The starting design is an antibody Fv set against a helical face of a chemotaxis protein from Cereibacter.

Target sequence: MTAQDEMALREVLMRLATRLDRLAAVSLAIEDAVGRNIARAGALGRDAETLQKLDDLVQSLAGLGAYAAALADRVDAHQVIDTRDAKKVVQQRSLLGTLTDIEHDDVDSGIADFF

Starting design: VH: QVQLQESGPGLVAPSQSLSITCTVSGFSLTDYDVNWVRQPPGKGLEWLGMIEDGGSTTYNSALKSRLSISKDNSKSQVFLKMNSLHTDDTARYYCARDDGRGFDYWGQGTTVTVSS VL: DIVLTQSPASLSASVGETVTITCRASGNAINMIAWYQQKQGKSPQLLVYYADTLEDGVPSRFSGSGSGTQYSLKINSLQPDDFGSYYCQHVSLYGTFGGGTKLEIK

Complexes of target and binder are modeled, so every structure and binding outcome here is a prediction, not a measurement. H: and L: mark the binder's heavy and light chains, and unprefixed residues are the target's. Numbering runs sequentially along each chain, not by an antibody scheme.

The heavy chain forms salt bridges from H:Asp33 to Arg22 and from H:Arg101 to Glu11, though H:Arg101 also lies near the like-charged Arg15. In the light chain, L:Ile30 packs against Asp21 and Ala66, L:Met32 against Thr18, and L:Leu93 against Arg22, Ala25 and Val26. L:Tyr50 meets Glu11 and Met14, L:Asn31 hydrogen-bonds to Asp73, and L:Asp52 pairs with Arg10. Each mutant is made from, and compared with, the incumbent, the best design so far.

## Mutant 1

In CDR-L2, L:Tyr50 hydrogen-bonds to Glu11 and rests on Glu11 and Met14. In CDR-L3, L:Tyr94 grazes Ala29. Does L:Y50L/L:Y94R leave predicted affinity intact?

No, it drops sharply, and the model cannot place the binder reliably. Losing the ring over Met14 or adding a positive charge near an arginine-rich helix could be responsible, but the two cannot be separated here.

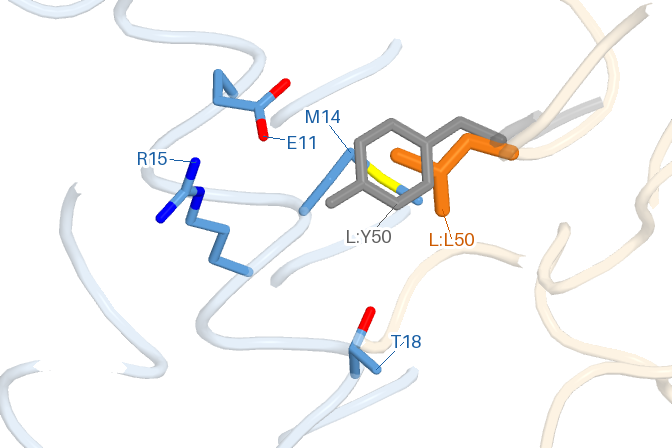
L:Y50L is overlaid on the incumbent's pose near Glu11, Met14, Arg15 and Thr18, with the old side chain gray, the new one orange and target residues blue. Dashes in these pictures mark polar contacts in a single prediction; the text follows the consensus of the predictions, so the two can differ.

## Mutant 2

H:Met50, in CDR-H2, only brushes Arg22. Would H:M50Q strengthen the modeled grip?

No, it stays roughly where it was. Glutamine touches Arg22 just as lightly. That arginine loses its salt bridge with H:Asp33 and gains a hydrogen bond to the L:Ser92 backbone, changes that may offset each other.

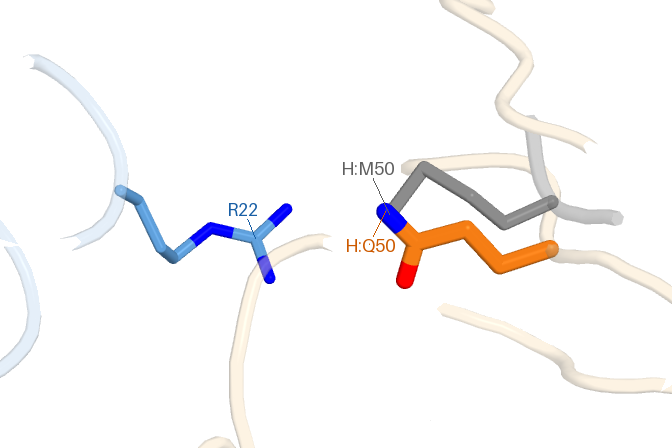
H:M50Q is shown beside Arg22.

## Mutant 3

H:Gly100, in CDR-H3, makes faint contact with Thr18. Does H:G100I weaken or strengthen the predicted association?

It does neither. Isoleucine reaches Thr98, so there is room for a side chain, but hydrophobic contact alone seems to earn little here.

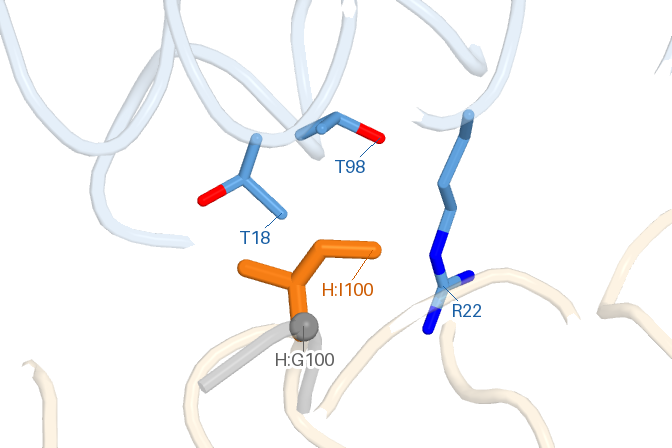
H:G100I is shown with Thr18, Arg22 and Thr98.

## Mutant 4

The L:Tyr50 hydroxyl can hydrogen-bond to Glu11 while its ring lies on Met14. Is L:Y50F predicted to help or harm binding?

Neither, really. Phenylalanine packs against Glu11, Met14 and Arg15, suggesting that the hydroxyl is dispensable. Elsewhere the H:Arg101 bridge to Glu11 disappears, while H:Asp31 pairs with Arg93, H:Asp53 meets Ser94, and H:Asp99 gains a backbone hydrogen bond with Arg15.

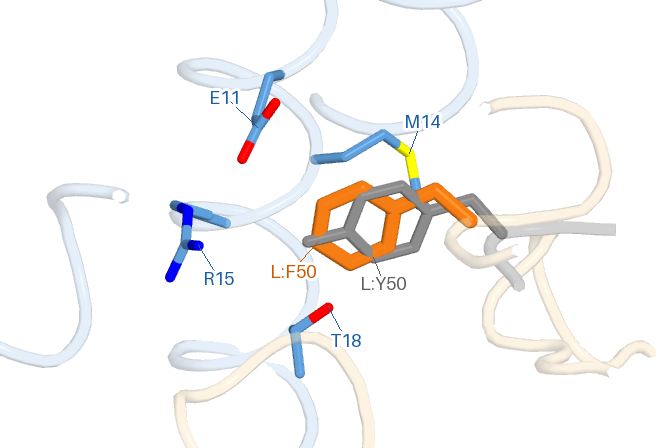
L:Y50F is shown with Glu11, Met14, Arg15 and Thr18.

## Mutant 5

H:Asp98, in CDR-H3, has no lasting contact with the target. Is predicted binding lost with H:D98Y?

No, it improves, and this mutant becomes the incumbent. Tyrosine lightly touches Thr18 and Arg22, H:Asp99 gains the backbone hydrogen bond with Arg15, and L:Tyr50 loses its hydrogen bond to Glu11. Such light contact hardly explains the gain, although swapping an unpaired charge for a ring may help the loop settle.

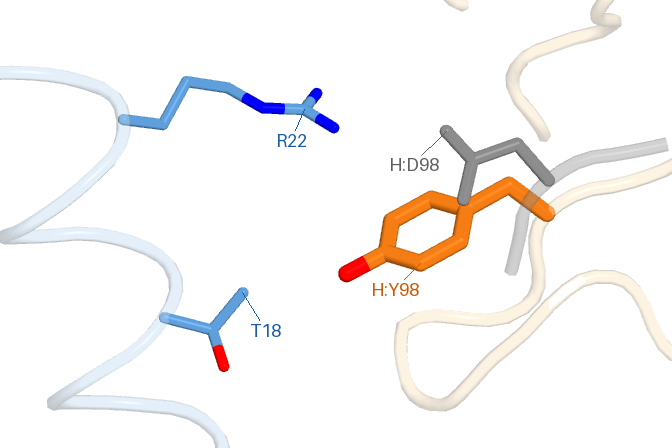
H:D98Y is shown with Thr18 and Arg22.

## Mutant 6

L:Tyr50 now packs mainly on Met14. Does L:Y50D preserve the computed affinity?

No, it falls steeply, and no dependable pose emerges. A short carboxylate probably covers methionine poorly, and it may be repelled by Glu11.

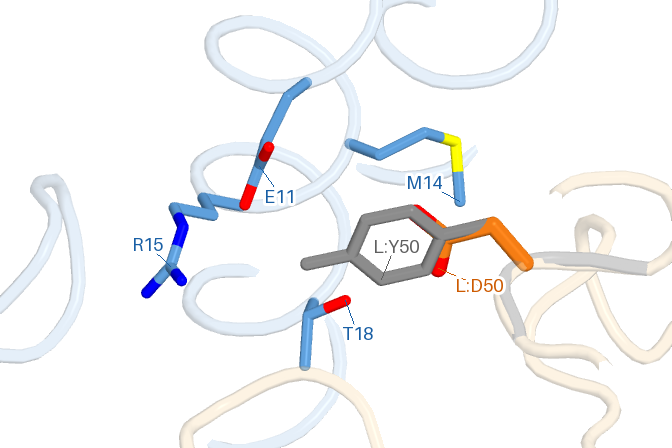
L:Y50D is overlaid on the incumbent's pose near Glu11, Met14, Arg15 and Thr18.

## Mutant 7

L:Leu93, in CDR-L3, sits against Arg22, Ala25 and Val26. Would L:L93M tighten the predicted grip?

No, it weakens it. Methionine touches the same residues, so the contacts do not explain the loss. Branched leucine may fit this patch more snugly than a flexible chain does.

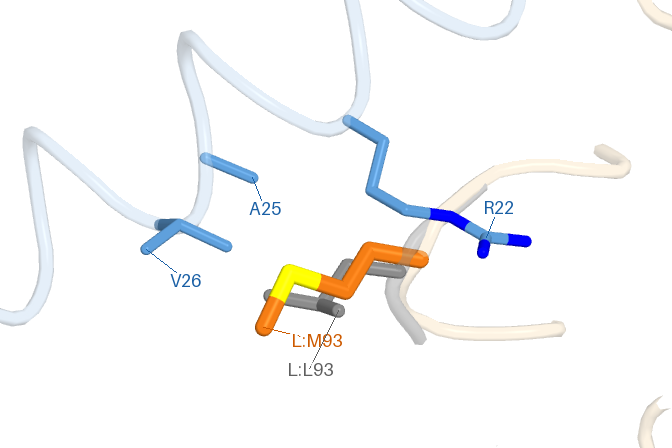
L:L93M is shown with Arg22, Ala25 and Val26.

## Mutant 8

L:Asp52, in CDR-L2, forms a salt bridge with Arg10 but lies close to the like-charged Asp73. Does L:D52W weaken or strengthen the modeled association?

It does neither. Tryptophan packs on Arg10, L:Asn31 gains contact with Met14, and the H:Asp99 backbone bond to Arg15 is lost. Giving up both an attraction and a repulsion may come out even.

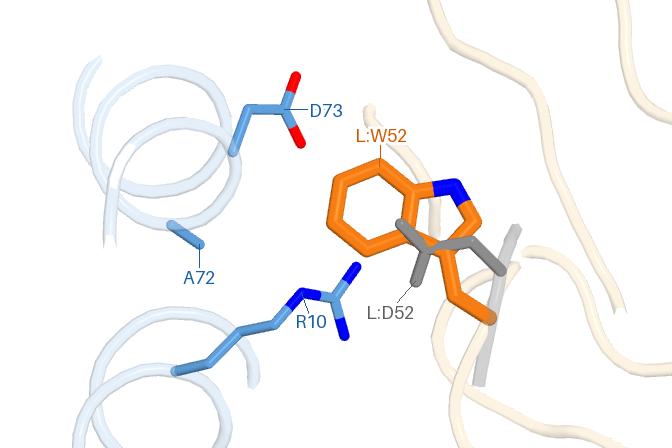
L:D52W is shown with Arg10, Ala72 and Asp73.

## Mutant 9

H:Tyr32, in CDR-H1, skims Ile102, and L:Tyr50 rests on Met14. Should H:Y32H/L:Y50W be expected to help or harm binding?

Neither, as predicted binding is about the same. Histidine makes no steady contact, while tryptophan spreads across Glu11, Met14 and Arg15. The larger ring appears to fit without adding an advantage.

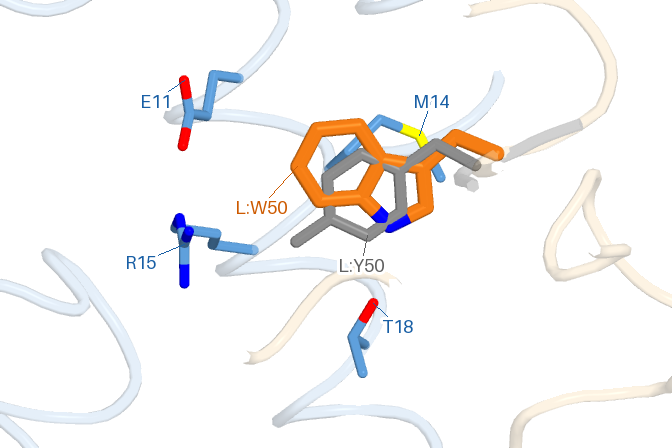
L:Y50W is shown with Glu11, Met14, Arg15 and Thr18.

## Mutant 10

H:Asp33, in CDR-H1, holds the salt bridge to Arg22, and L:Tyr50 covers Met14. Is predicted binding lost with H:D33G/L:Y50F?

Yes, it declines. Glycine loses touch with the target, phenylalanine packs on Glu11, Met14 and Arg15, and H:Asp53 meets Ser94. L:Y50F alone was neutral in the starting design, so the missing aspartate is the likelier cause. Mutant 2 lost the same bridge without cost, but there Arg22 found another partner.

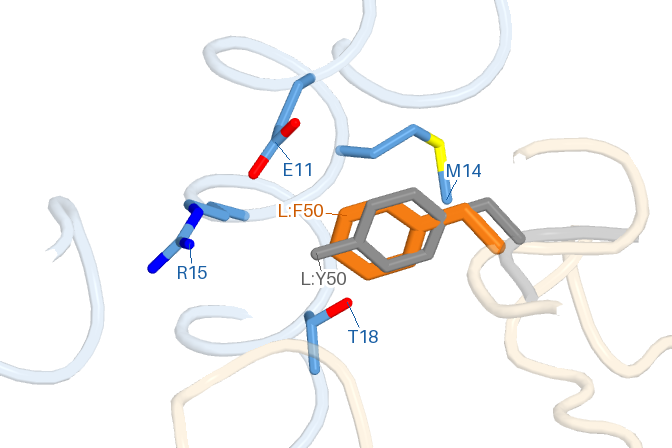
L:Y50F is shown among Glu11, Met14, Arg15 and Thr18.

## Mutant 11

The incumbent still has L:Tyr50 against Met14. Does L:Y50W on its own leave modeled affinity intact?

Yes, it is about unchanged. Tryptophan again covers Glu11, Met14 and Arg15, while the H:Asp99 backbone bond to Arg15 goes. Together with mutant 9, this suggests that H:Y32H is also harmless.

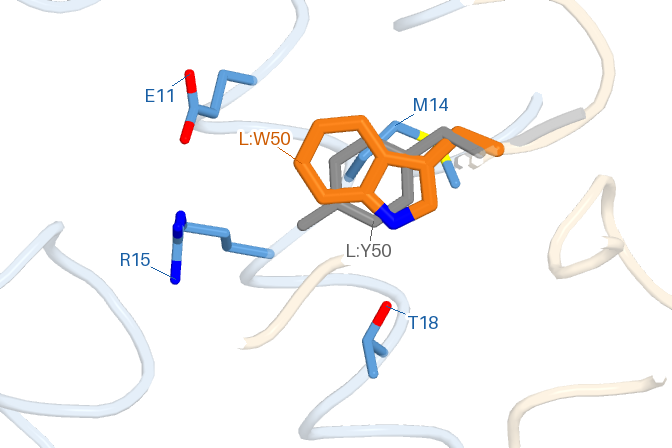
L:Y50W is shown among Glu11, Met14, Arg15 and Thr18.

## Mutant 12

L:Tyr50 packs on Met14, with Glu11 and Arg15 close by. Would L:Y50R strengthen the computed grip?

No, it weakens it greatly, leaving no trustworthy pose. Arginine could in principle pair with Glu11, but it would also approach Arg15. Since both charges fare badly here, the site probably needs an uncharged ring.

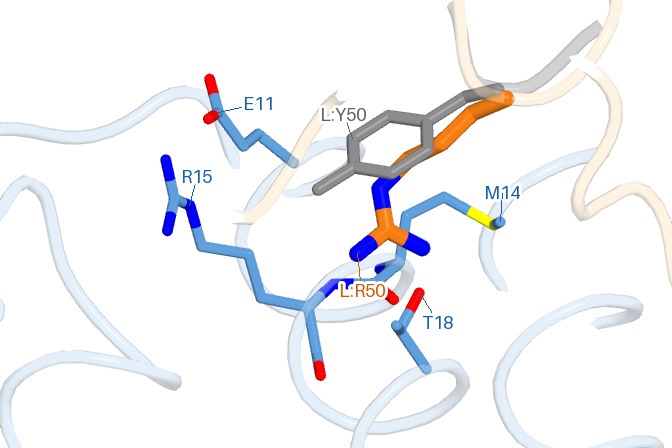
L:Y50R is overlaid on the incumbent's pose near Glu11, Met14, Arg15 and Thr18.

## Mutant 13

H:Asp104, in CDR-H3, makes no steady target contact, while L:Ile30, in CDR-L1, packs on Asp21 and Ala66. Does H:D104M/L:I30L weaken or strengthen the predicted association?

It weakens it severely, and the pose becomes uncertain. The aspartate may support the shape of its loop, or the target may need isoleucine's particular branching. Neither mutation is tested alone.

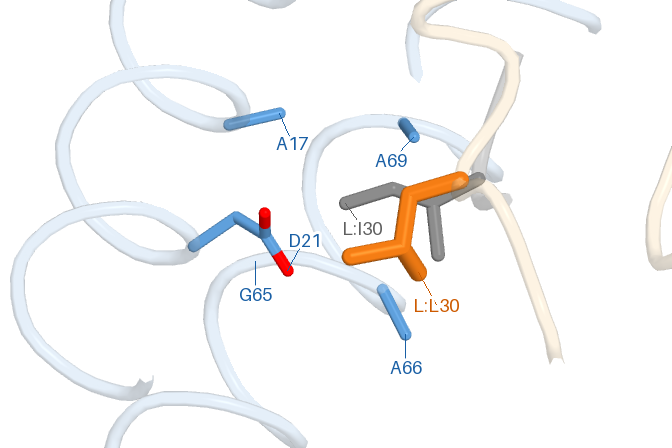
L:I30L is overlaid on the incumbent's pose near Ala17, Asp21, Gly65, Ala66 and Ala69.

## Mutant 14

H:Asp99, in CDR-H3, has a backbone hydrogen bond with Arg15, and L:Tyr50 lies on Met14. Does H:D99E/L:Y50R help or harm modeled binding?

It harms it badly, with no reliable placement. L:Y50R did as much by itself, so all this shows of H:D99E is that it offers no rescue.

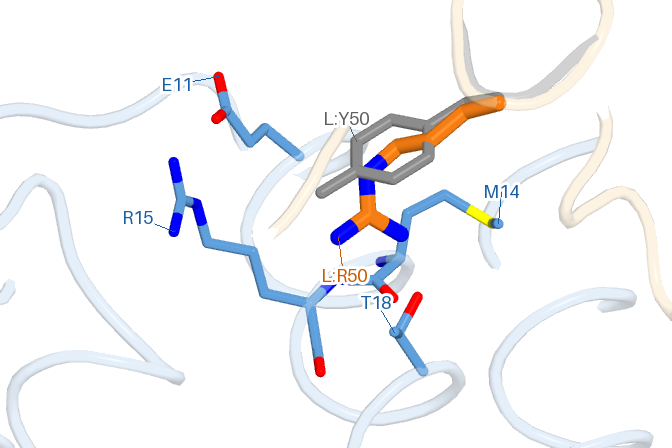
L:Y50R is laid onto the incumbent's pose beside Glu11, Met14, Arg15 and Thr18.

## Mutant 15

L:Met32, in CDR-L1, packs on Thr18 and Asp21, while L:Asp52 pairs with Arg10 near Asp73. Is predicted binding lost with L:M32L/L:D52W?

No, it improves, and both mutations enter the incumbent. Leucine keeps the old contacts and adds Met14, while tryptophan lies against Arg10 and Asp73. L:D52W alone was neutral, which points to leucine's fit along the helix, either by itself or together with the tryptophan.

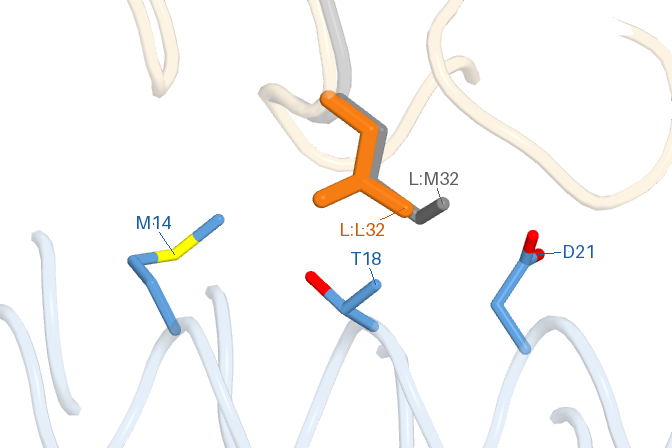
L:M32L is shown with Met14, Thr18 and Asp21.

## Mutant 16

H:Gly100 now grazes Arg15, and L:Trp52 packs on Arg10 and Asp73. Does H:G100Q/L:W52E leave predicted affinity as it is?

No, it actually rises, making this the incumbent. Glutamine reaches Thr98, as isoleucine did, and also hydrogen-bonds to Arg19. Glutamate sits near the like-charged Asp73, and L:Tyr50 loses a packing contact with Glu11. The new hydrogen bond is a plausible source of the gain, though the pair is not separated here.

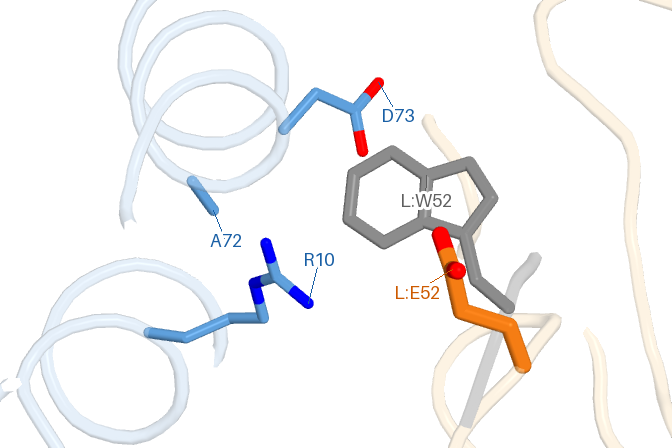
L:W52E is shown with Arg10, Ala72 and Asp73.

## Mutant 17

L:Tyr50 rests on Met14, and L:Leu93 on Ala25 and Val26. Would L:Y50W/L:L93M strengthen the modeled grip?

No, it weakens it. Tryptophan covers Glu11, Met14 and Arg15, and methionine keeps leucine's contacts. H:Met50 gains packing on Arg22, while L:Ile30 slips off Gly65. The earlier single mutants make L:L93M the likelier culprit.

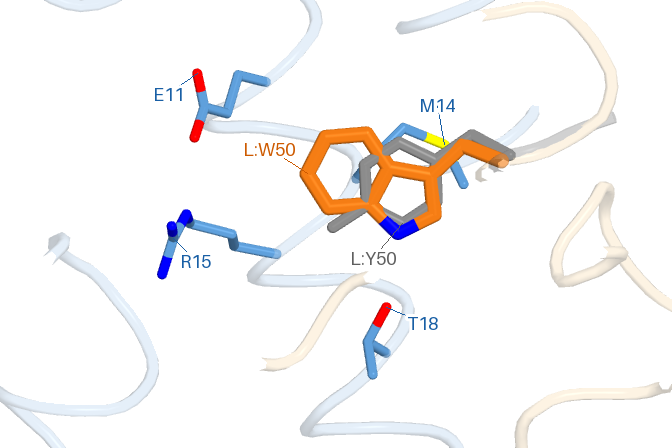
L:Y50W is shown beside Glu11, Met14, Arg15 and Thr18.

## Mutant 18

H:Glu52, in CDR-H2, has no steady target contact, and L:Glu52 lies near Asp73. Does H:E52N/L:E52W weaken or strengthen the predicted association?

It does neither, so the incumbent stays. Asparagine remains out of contact, and tryptophan returns to Arg10 and Asp73. L:Tyr50 regains Glu11, the L:Ser92 backbone bonds to Arg22, and L:Ile30 loses Gly65. Light-chain position 52 again looks tolerant, which supports H:Gln100 as the source of the gain in mutant 16.

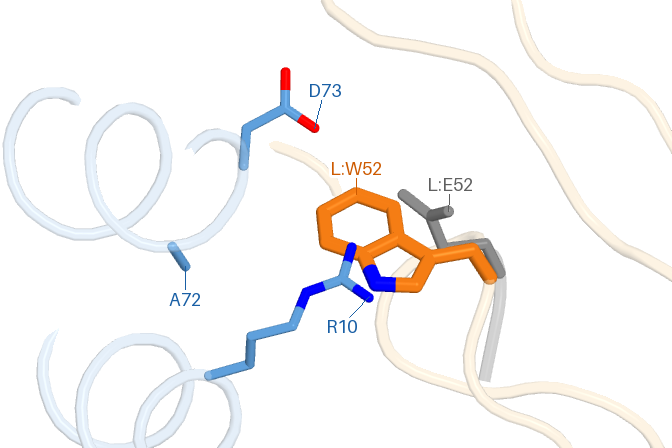
L:E52W is shown with Arg10, Ala72 and Asp73.

## What the target favors

The best design overall is mutant 16, which carries H:D98Y/H:G100Q/L:M32L/L:D52E relative to the start. It is predicted to bind far better than the starting design, and its interface is modeled with moderate confidence.

Final design: VH: QVQLQESGPGLVAPSQSLSITCTVSGFSLTDYDVNWVRQPPGKGLEWLGMIEDGGSTTYNSALKSRLSISKDNSKSQVFLKMNSLHTDDTARYYCARYDQRGFDYWGQGTTVTVSS VL: DIVLTQSPASLSASVGETVTITCRASGNAINLIAWYQQKQGKSPQLLVYYAETLEDGVPSRFSGSGSGTQYSLKINSLQPDDFGSYYCQHVSLYGTFGGGTKLEIK

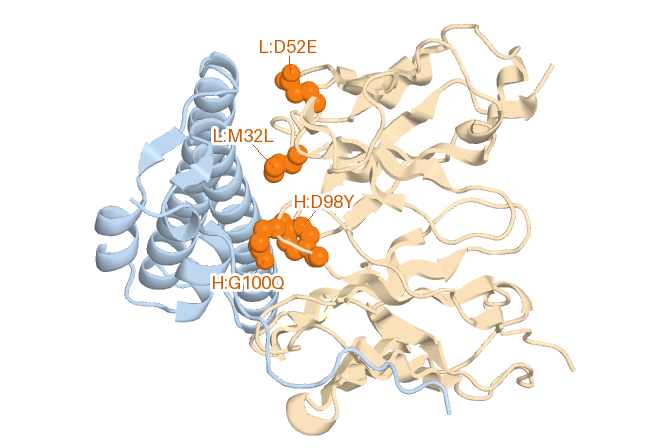
The final complex is shown with the target pale blue, the binder pale orange and the side chains that differ from the start as orange spheres.

The predictions favor a binder that packs along the helix from Met14 to Val26 and offers polar partners to its arginines. Over Met14, L:50 needs an aromatic ring, with tyrosine, phenylalanine and tryptophan all serving. Leucine is preferred to methionine at L:93, against Ala25 and Val26, and probably at L:32, against Met14, Thr18 and Asp21.

On the heavy chain, the models favor H:Tyr98 against Arg22, and probably H:Asp33 to pair with that arginine and H:Gln100 to hydrogen-bond with Arg19. H:Arg101 bridges to Glu11 and H:Asp31 meets Ile102 and His104, though neither is tested by mutation. L:52 accepts either an acid or tryptophan.

The changes to avoid are a charge at L:50, methionine at L:93 and, most likely, glycine at H:33. L:Ile30, H:Asp104 and L:Tyr94 are safest left alone, since each is changed only within a pair that sharply lowers predicted binding.